# A nanobody against a bacterial HIT family protein

The starting design is a nanobody of 118 residues, modelled against a bacterial HIT family protein. Both the structures and the binding changes described here are computational predictions, not observations.

Target sequence: MNCIFCNIDEKRIIAENDGAFAFYDGFPVSQGHILVIPKKHFSNYFEADQQTKDELWKLIDECKEIVDKKLNPDGYNIGINCGEAAGQTVMHLHIHLIPRYKGDIENPRGGVRGVIPDKRIY

Starting nanobody: EVQLVESGGGLVQPGGSLRLSCTASGMTFIGYPTGWYRQAPGNQRELAATISIIGRTKYADSVKGRFTISRDKNTVYLQMNSLKPEDTAVYYCHLEEFLNLFTSIDYWGQGTQVTVSS

Predicted complex (target, then binder):
């Protein structure tokens, strides 16, 4: 038991390179919300070697192109939860690529500052 | 509106070949898992062949080595060689649209009859 990201059904993979693969989030916050993960199992972005980081970000760029063509979003948030204190619940590194659309929330000011909800808007 | 339309079915003798085609409107096959399922009289619909978003193919054991799935933007194909009477079924084109990691919408064609008989 049991890293659910180590056992992703191959049919669910939407993009892949040597070090990473991508699939849609199980609990998306927006249409087209993608997770990009390393093939190797480790939990923390800061543990990744440089080659793995390079493969992850190359795949993020590829996924952005896929989502642009399919859904034409108005913007993106990219984020990583590193550690339980930051809300990480699956201990296999995953990068969130979250497409954003005009009007998807009333006031999007602050963006990723929303990880502390009372501090998002300034 | 998504529509999938199969063609290429028919009557063929054992050992023969058929090539099924499925055309899509309202959606492309690129970027979605697609495949062929079949249903013989009195049986449940079963997988024959699939091709994933990234191009990996999967076949039922009963058709491996005899059937080949392929696709382009608007068409998915099933090349069926060395046909056997057991392959007699209605063949359905399938496309799956993921809503998230766990859930999806299934789109089905109307089916095309394949009959293998001497």

Numbering runs sequentially along each chain, not by an antibody scheme. The nanobody's CDR3 lies across target Ile8, Lys11, Arg12 and the stretch from Phe23 to Pro28. CDR2 covers target Glu10 and Ile13 through Glu16, while CDR1 reaches helical Lys70. Each design changes the incumbent, the best nanobody so far, and is compared with it.

## p.Phe98Met + p.Phe102Gly

In CDR3, Phe98 rests against target Lys11, Arg12 and Tyr24, and Phe102 against target Gly26 and Phe27. The predicted consequence for complex formation is a large loss. No reliable pose emerges, perhaps because both rings disappear and glycine loosens the loop.

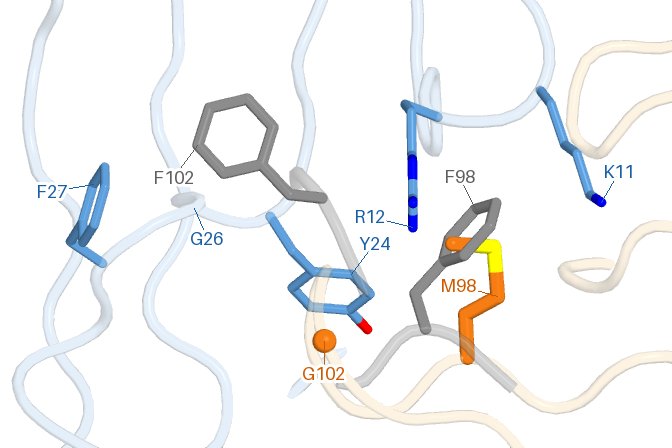
p.Phe98Met + p.Phe102Gly near target Arg12, Tyr24 and Phe27, with old side chains gray, new ones orange and target residues blue. Only one of the repeated predictions is pictured each time, with dashes for its possible hydrogen bonds; the text follows the consensus of the predictions, so the two can differ.

## p.Glu96Lys + p.Leu101Tyr

CDR3's Glu96 forms salt bridges with target Lys11 and Arg12. Leu101 nestles among target Ile8, Arg12 and Phe23, its backbone hydrogen-bonding to Arg12 and Asp25. Compared with the incumbent, this design loses much of its predicted affinity. Its placement is uncertain; lysine facing two positive residues is a plausible cause.

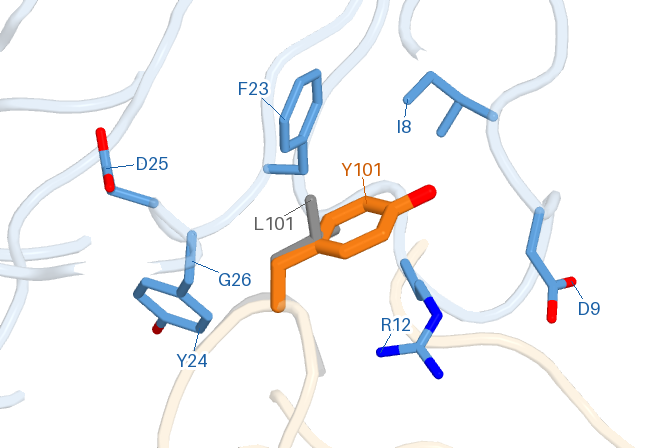
p.Leu101Tyr beside target Ile8, Arg12 and Phe23.

## p.Tyr32Trp + p.Asn100Thr

CDR1's Tyr32 touches target Lys70. CDR3's Asn100 meets target Gly26 and Pro28, and its backbone bonds to Arg12. Predicted binding versus the incumbent: equivalent, so neither change stays. Thr100 reproduces asparagine's contacts, while Trp32 adds target Tyr24 without evident benefit.

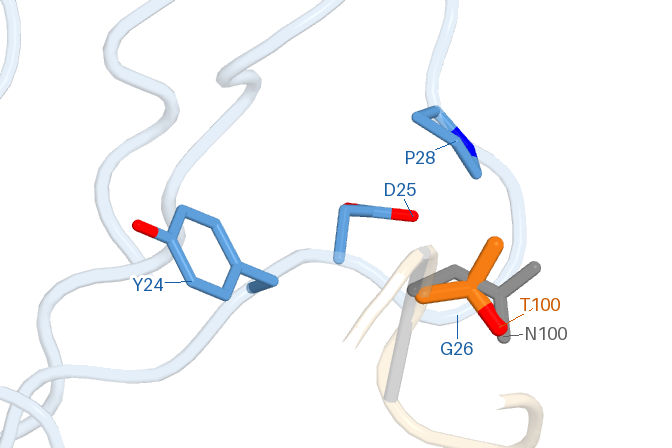
p.Asn100Thr beside target Gly26 and Pro28.

## p.Ile54Val + p.Phe102Tyr

CDR2's Ile54 spans target Ile13 through Glu16, and Phe102 covers target Gly26 and Phe27. Modelled complex formation is essentially unchanged, and the incumbent stands. Val54 loses Glu16 and Tyr102 loses Phe27, possibly offset by a new hydrogen bond from binder Ser104 to target Arg12.

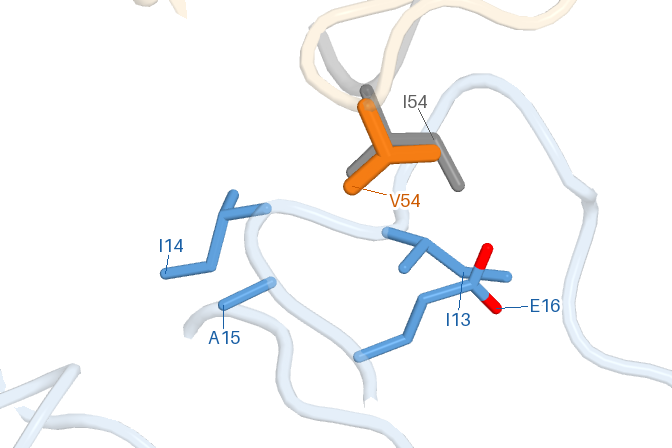
p.Ile54Val beside target Ile13 through Glu16.

## p.Glu96Asp + p.Leu99Ala

Glu96 pairs with target Lys11 and Arg12, while CDR3's Leu99 only grazes target Pro28. Relative to the incumbent, predicted affinity falls sharply. The complex cannot be placed confidently. Aspartate may be too short for the salt bridges, or Leu99 may support the loop's shape.

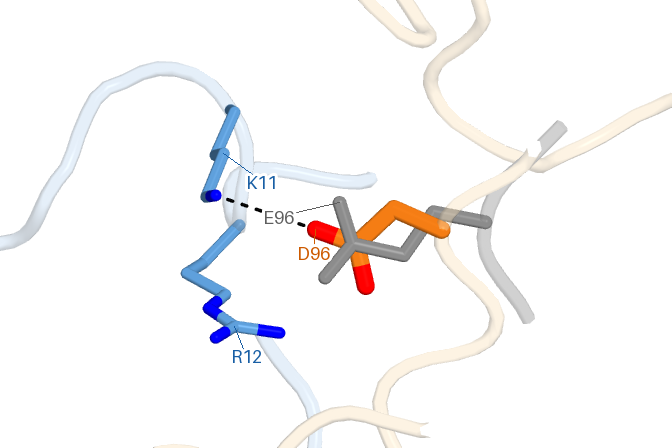
p.Glu96Asp beside target Lys11 and Arg12.

## p.Arg56Ile + p.Leu101Ser

CDR2's Arg56 forms salt bridges with target Glu10 and Glu16, and Leu101 contacts target Ile8, Arg12 and Phe23. Expected binding versus the incumbent: far weaker. No dependable pose remains. Charge pairing and hydrophobic burial are removed together, and either could explain it.

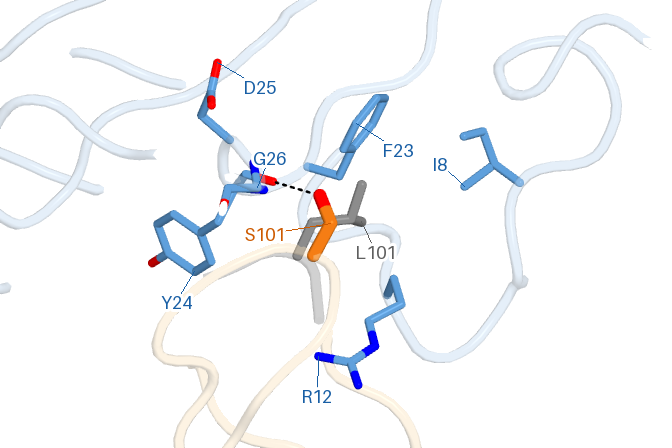
p.Leu101Ser beside target Ile8, Arg12 and Phe23.

## p.Phe98Leu + p.Phe102Tyr

Phe98 lies against target Lys11, Arg12 and Tyr24, and Phe102 against target Gly26 and Phe27. The computed effect on complex formation is a gain, making this the incumbent. Leu98 gives up Lys11, Tyr102 keeps both partners, and binder Thr103 gains a backbone hydrogen bond to target Arg12. The pair may let CDR3 settle more snugly.

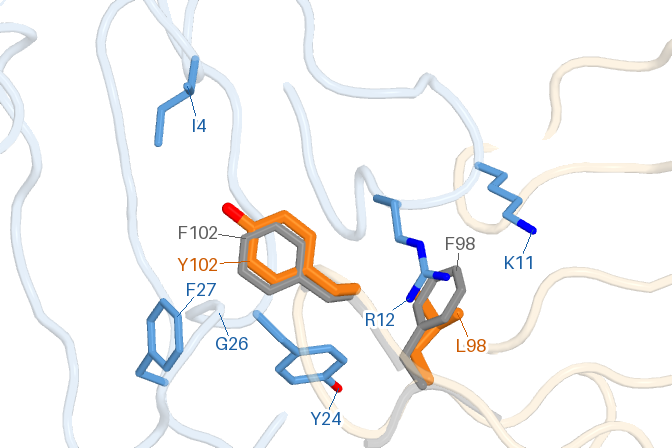
p.Phe98Leu + p.Phe102Tyr near target Arg12, Tyr24 and Phe27.

## p.Ile54Val + p.Leu98Val

Ile54 now touches target Ile13, Ala15 and Glu16, and Leu98 touches target Arg12 and Tyr24. Against the incumbent, this design shows a large loss of predicted affinity. Val98 only brushes the target, and binder Leu101 loses its backbone bond to target Asp25. Val54 appeared earlier without net harm, so suspicion falls on the shortened side chain at 98.

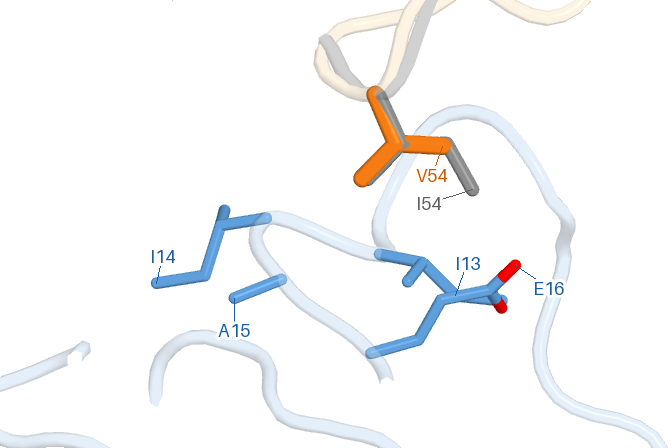
p.Ile54Val against target Ile13 through Glu16.

## p.Leu98Tyr + p.Tyr102Ser

Leu98 sits against target Arg12 and Tyr24, and Tyr102 against target Gly26 and Phe27. Modelled binding versus the incumbent: much weaker. No trustworthy pose results. Phenylalanine fitted at 98, so ring size alone is an unlikely cause; the added hydroxyl or the lost ring at 102 may matter.

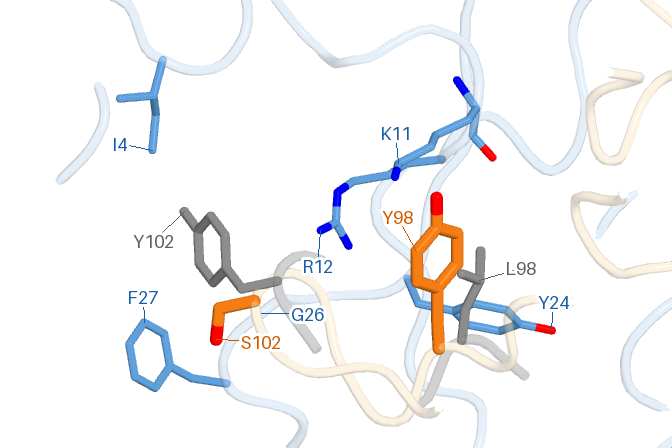
p.Leu98Tyr + p.Tyr102Ser near target Arg12, Tyr24 and Phe27.

## p.Tyr32Asn + p.Asn100Thr

Tyr32 contacts target Lys70, while Asn100 engages target Arg12, Gly26 and Pro28. Complex formation is predicted to improve, and both changes join the incumbent. Asn32 has no lasting target contact and Thr100 keeps asparagine's partners, so the contacts do not explain the gain.

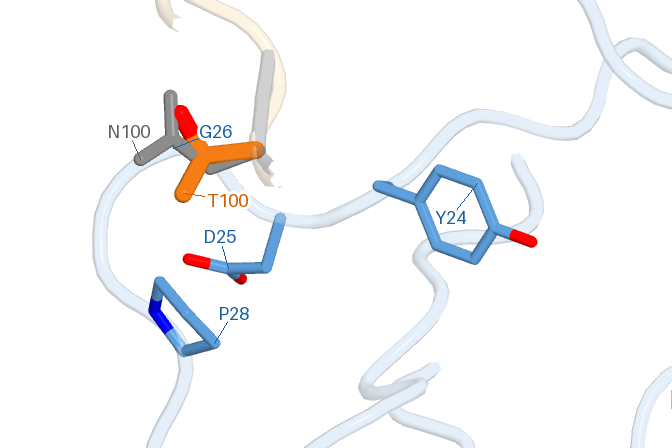
p.Asn100Thr near target Gly26 and Pro28.

## p.Leu98Ile + p.Thr100Ser + p.Tyr102Arg

Leu98 meets target Arg12 and Tyr24, Thr100 meets Gly26 and Pro28, and Tyr102 meets Gly26 and Phe27. Compared with the incumbent, predicted affinity drops. Arg102 hydrogen-bonds to the target's Gly26 backbone, but Ile98 makes only glancing contact, Ser100 loses Gly26, and binder Glu96 loses its Arg12 salt bridge. These losses probably outweigh the new bond.

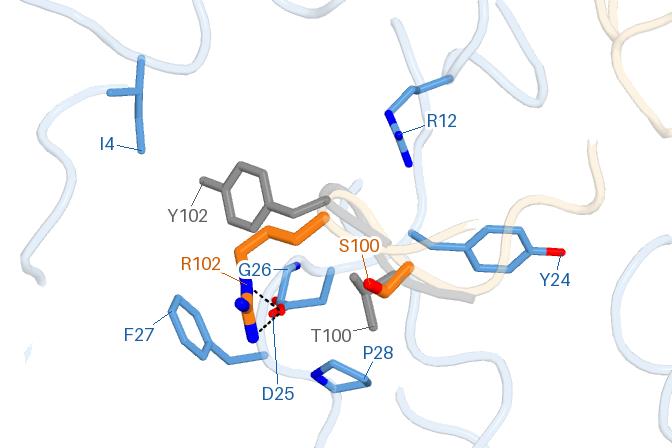
p.Thr100Ser + p.Tyr102Arg near target Gly26, Phe27 and Pro28.

## p.Glu96Arg + p.Leu101Phe

Glu96 pairs with target Lys11 and Arg12. Leu101 contacts target Ile8, Arg12 and Phe23, now with backbone bonds to Tyr24 as well as Arg12 and Asp25. Computed binding versus the incumbent: far weaker. The pose is unresolved. Charge repulsion at 96 is again plausible, though the bulkier Phe101 may contribute.

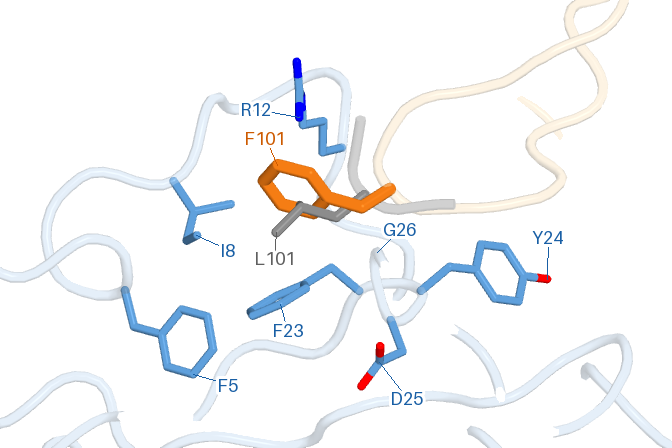
p.Leu101Phe beside target Ile8, Arg12 and Phe23.

## p.Leu98Thr + p.Leu101Tyr

Leu98 rests on target Arg12 and Tyr24, and Leu101 among target Ile8, Arg12 and Phe23. The modelled consequence for complex formation is a loss. Tyr101 keeps leucine's contacts and hydrogen-bonds to the target's Asp9 backbone, but Thr98 hardly reaches its partners. Binder Thr100 and Thr103 lose their bonds to Arg12, suggesting a shifted loop.

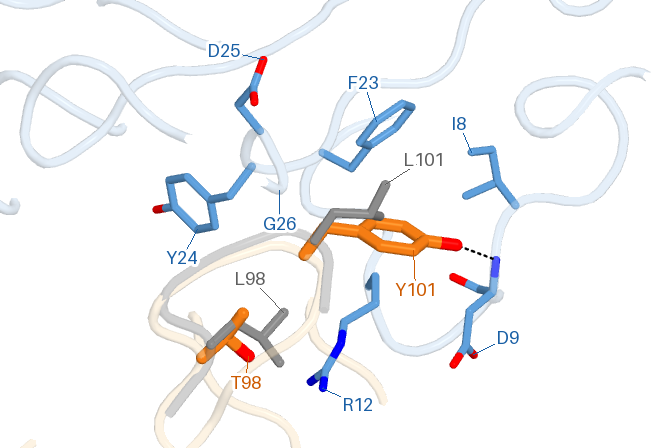
p.Leu98Thr + p.Leu101Tyr near target Asp9, Arg12 and Tyr24.

## p.Thr100Ile + p.Leu101Phe + p.Thr103Val

All three original residues bond through their backbones to target Arg12; Thr100 also touches Gly26 and Pro28, and Leu101 touches Ile8 and Phe23. Relative to the incumbent, expected affinity falls steeply. Val103 keeps its bond, but Ile100 retains only Pro28, and Phe101 moves to target Gly26 and Phe27. Binder Glu96 loses Arg12. The loop apparently slips from its seat.

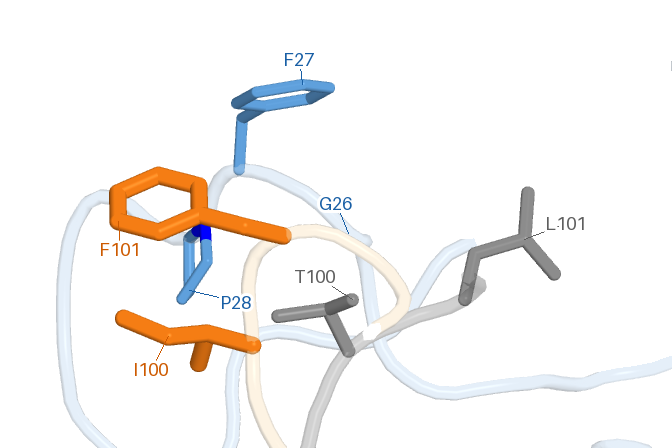
p.Thr100Ile + p.Leu101Phe near target Gly26, Phe27 and Pro28, with the old binder overlaid on the new pose.

## p.Leu98Pro + p.Thr103Phe

Leu98 touches target Arg12 and Tyr24, and Thr103's backbone bonds to Arg12. Predicted binding versus the incumbent: much weaker. Pro98 keeps only Tyr24, Phe103 finds no stable partner, and binder Thr100 also loses Arg12. Proline's constraint or phenylalanine's bulk may distort CDR3.

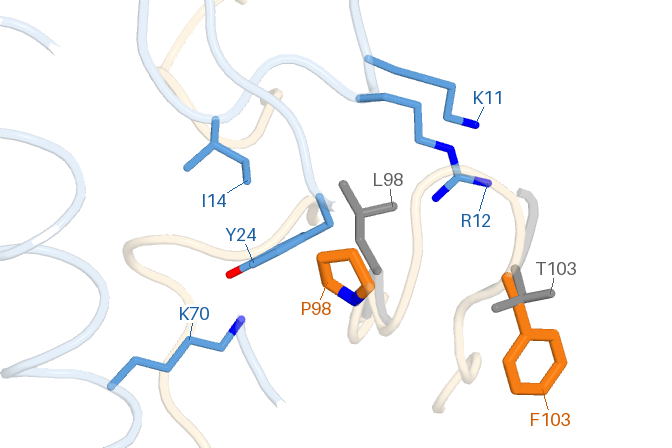
p.Leu98Pro + p.Thr103Phe near target Arg12 and Tyr24.

## p.Ile54Thr + p.Thr100Ala

Ile54 contacts target Ile13 and Ala15, while Thr100 engages target Arg12, Gly26 and Pro28. Complex formation is computed to suffer. Thr54 retains only Ile13 and Ala100 only Pro28, while binder Tyr102 loses target Phe27 and Thr103 loses Arg12. Smaller side chains probably leave both loops less supported.

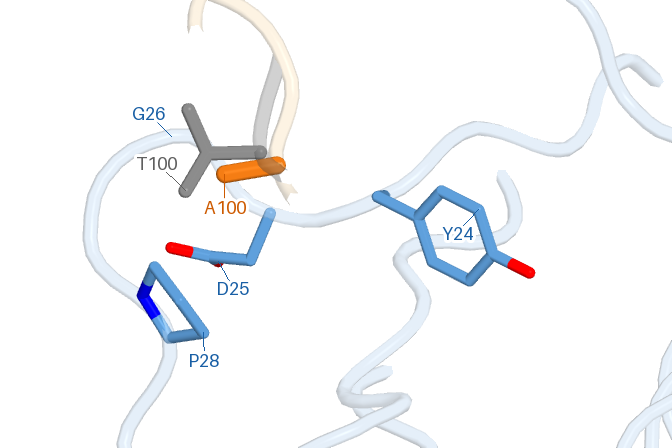
p.Thr100Ala beside target Gly26 and Pro28.

## p.Ser52Tyr + p.Leu98Thr + p.Leu101Ile

CDR2's Ser52 skims target Glu10 and Lys11. Leu98 meets target Arg12 and Tyr24, and Leu101 meets Ile8, Arg12 and Phe23. Predicted affinity about matches the incumbent's, so nothing carries forward. Ile101 preserves the packing, but Thr98 makes little contact and several CDR3 backbone bonds vanish. Tyr52 pressing on target Glu10 and Lys11, and a salt bridge from binder Lys58 to Glu10, may compensate.

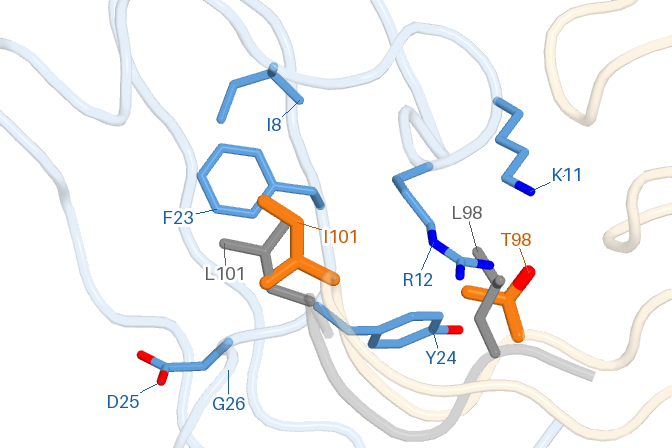
p.Leu98Thr + p.Leu101Ile near target Arg12, Phe23 and Tyr24.

## p.Ser52Thr + p.Thr57Leu + p.Asp106His

Ser52 lightly touches target Glu10 and Lys11; Thr57 in CDR2 and Asp106 in CDR3 have no persistent target contacts. Modelled binding versus the incumbent: stronger, so all three changes stay. Thr52 rests on Lys11, perhaps through its added methyl, and binder Ser104 hydrogen-bonds to target Arg12. Leu57 and His106 still lack steady partners, but indirect contributions cannot be excluded.

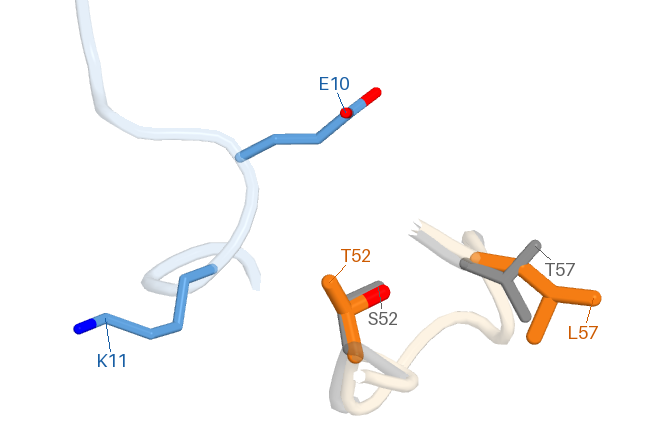
p.Ser52Thr + p.Thr57Leu with target Glu10 and Lys11.

## p.Gly31Asp + p.Ile54Val

CDR1's Gly31 has no regular target contact, and Ile54 touches target Ile13, Ala15 and Glu16. Predicted complex formation is about the same, and the incumbent remains. Val54 keeps all three partners and Asp31 gains none, suggesting both are tolerated. Binder Pro33 loses target Lys11, and Arg56 nears the like-charged target Lys39.

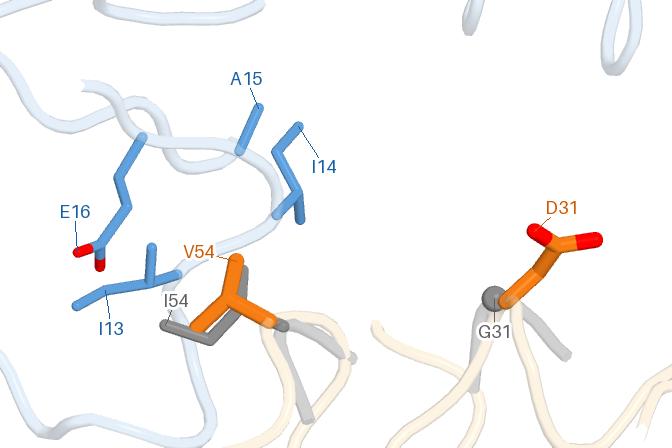
p.Gly31Asp + p.Ile54Val with target Ile13 through Glu16.

## What the predictions favor

The best design carries p.Tyr32Asn + p.Ser52Thr + p.Thr57Leu + p.Phe98Leu + p.Asn100Thr + p.Phe102Tyr + p.Asp106His. Its interface is confidently modelled, and its predicted binding far exceeds that of the start.

Final nanobody: EVQLVESGGGLVQPGGSLRLSCTASGMTFIGNPTGWYRQAPGNQRELAATITIIGRLKYADSVKGRFTISRDKNTVYLQMNSLKPEDTAVYYCHLEELLTLYTSIHYWGQGTQVTVSS

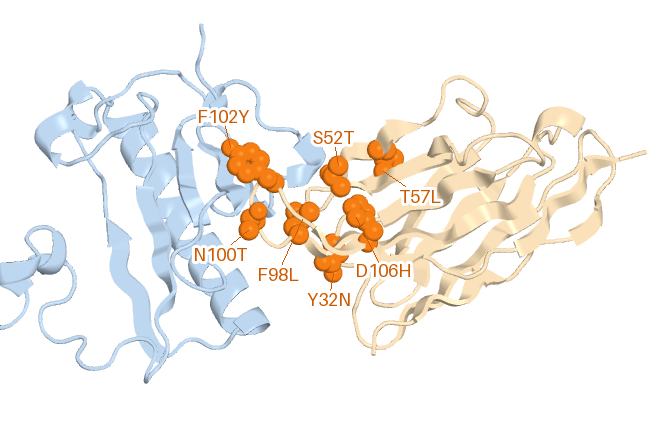
The final complex, with the target pale blue, the binder pale orange and side chains that differ from the start as orange spheres.

The predictions favor a CDR3 organized around target Arg12, which receives a salt bridge from binder Glu96 and hydrogen bonds from the backbones of 100, 101 and 103 and from Ser104. Leucine suits binder position 98, against target Tyr24. It also suits 101, against target Ile8 and Phe23, where isoleucine appears tolerable. Threonine or asparagine at 100 and an aromatic ring at 102 cover target Gly26 through Pro28.

In CDR2, the models favor keeping Arg56 opposite target Glu10 and Glu16, with isoleucine or valine at 54 against the target's strand. Thr52 supplies contact with target Lys11, while CDR1 can do without a ring at 32.

Because changes came in groups, individual blame remains an inference. Still, the predictions argue against reversing or shortening Glu96, placing valine or proline at 98, shrinking 101 or 102 to a tiny residue, and adding bulk that moves CDR3 off target Arg12.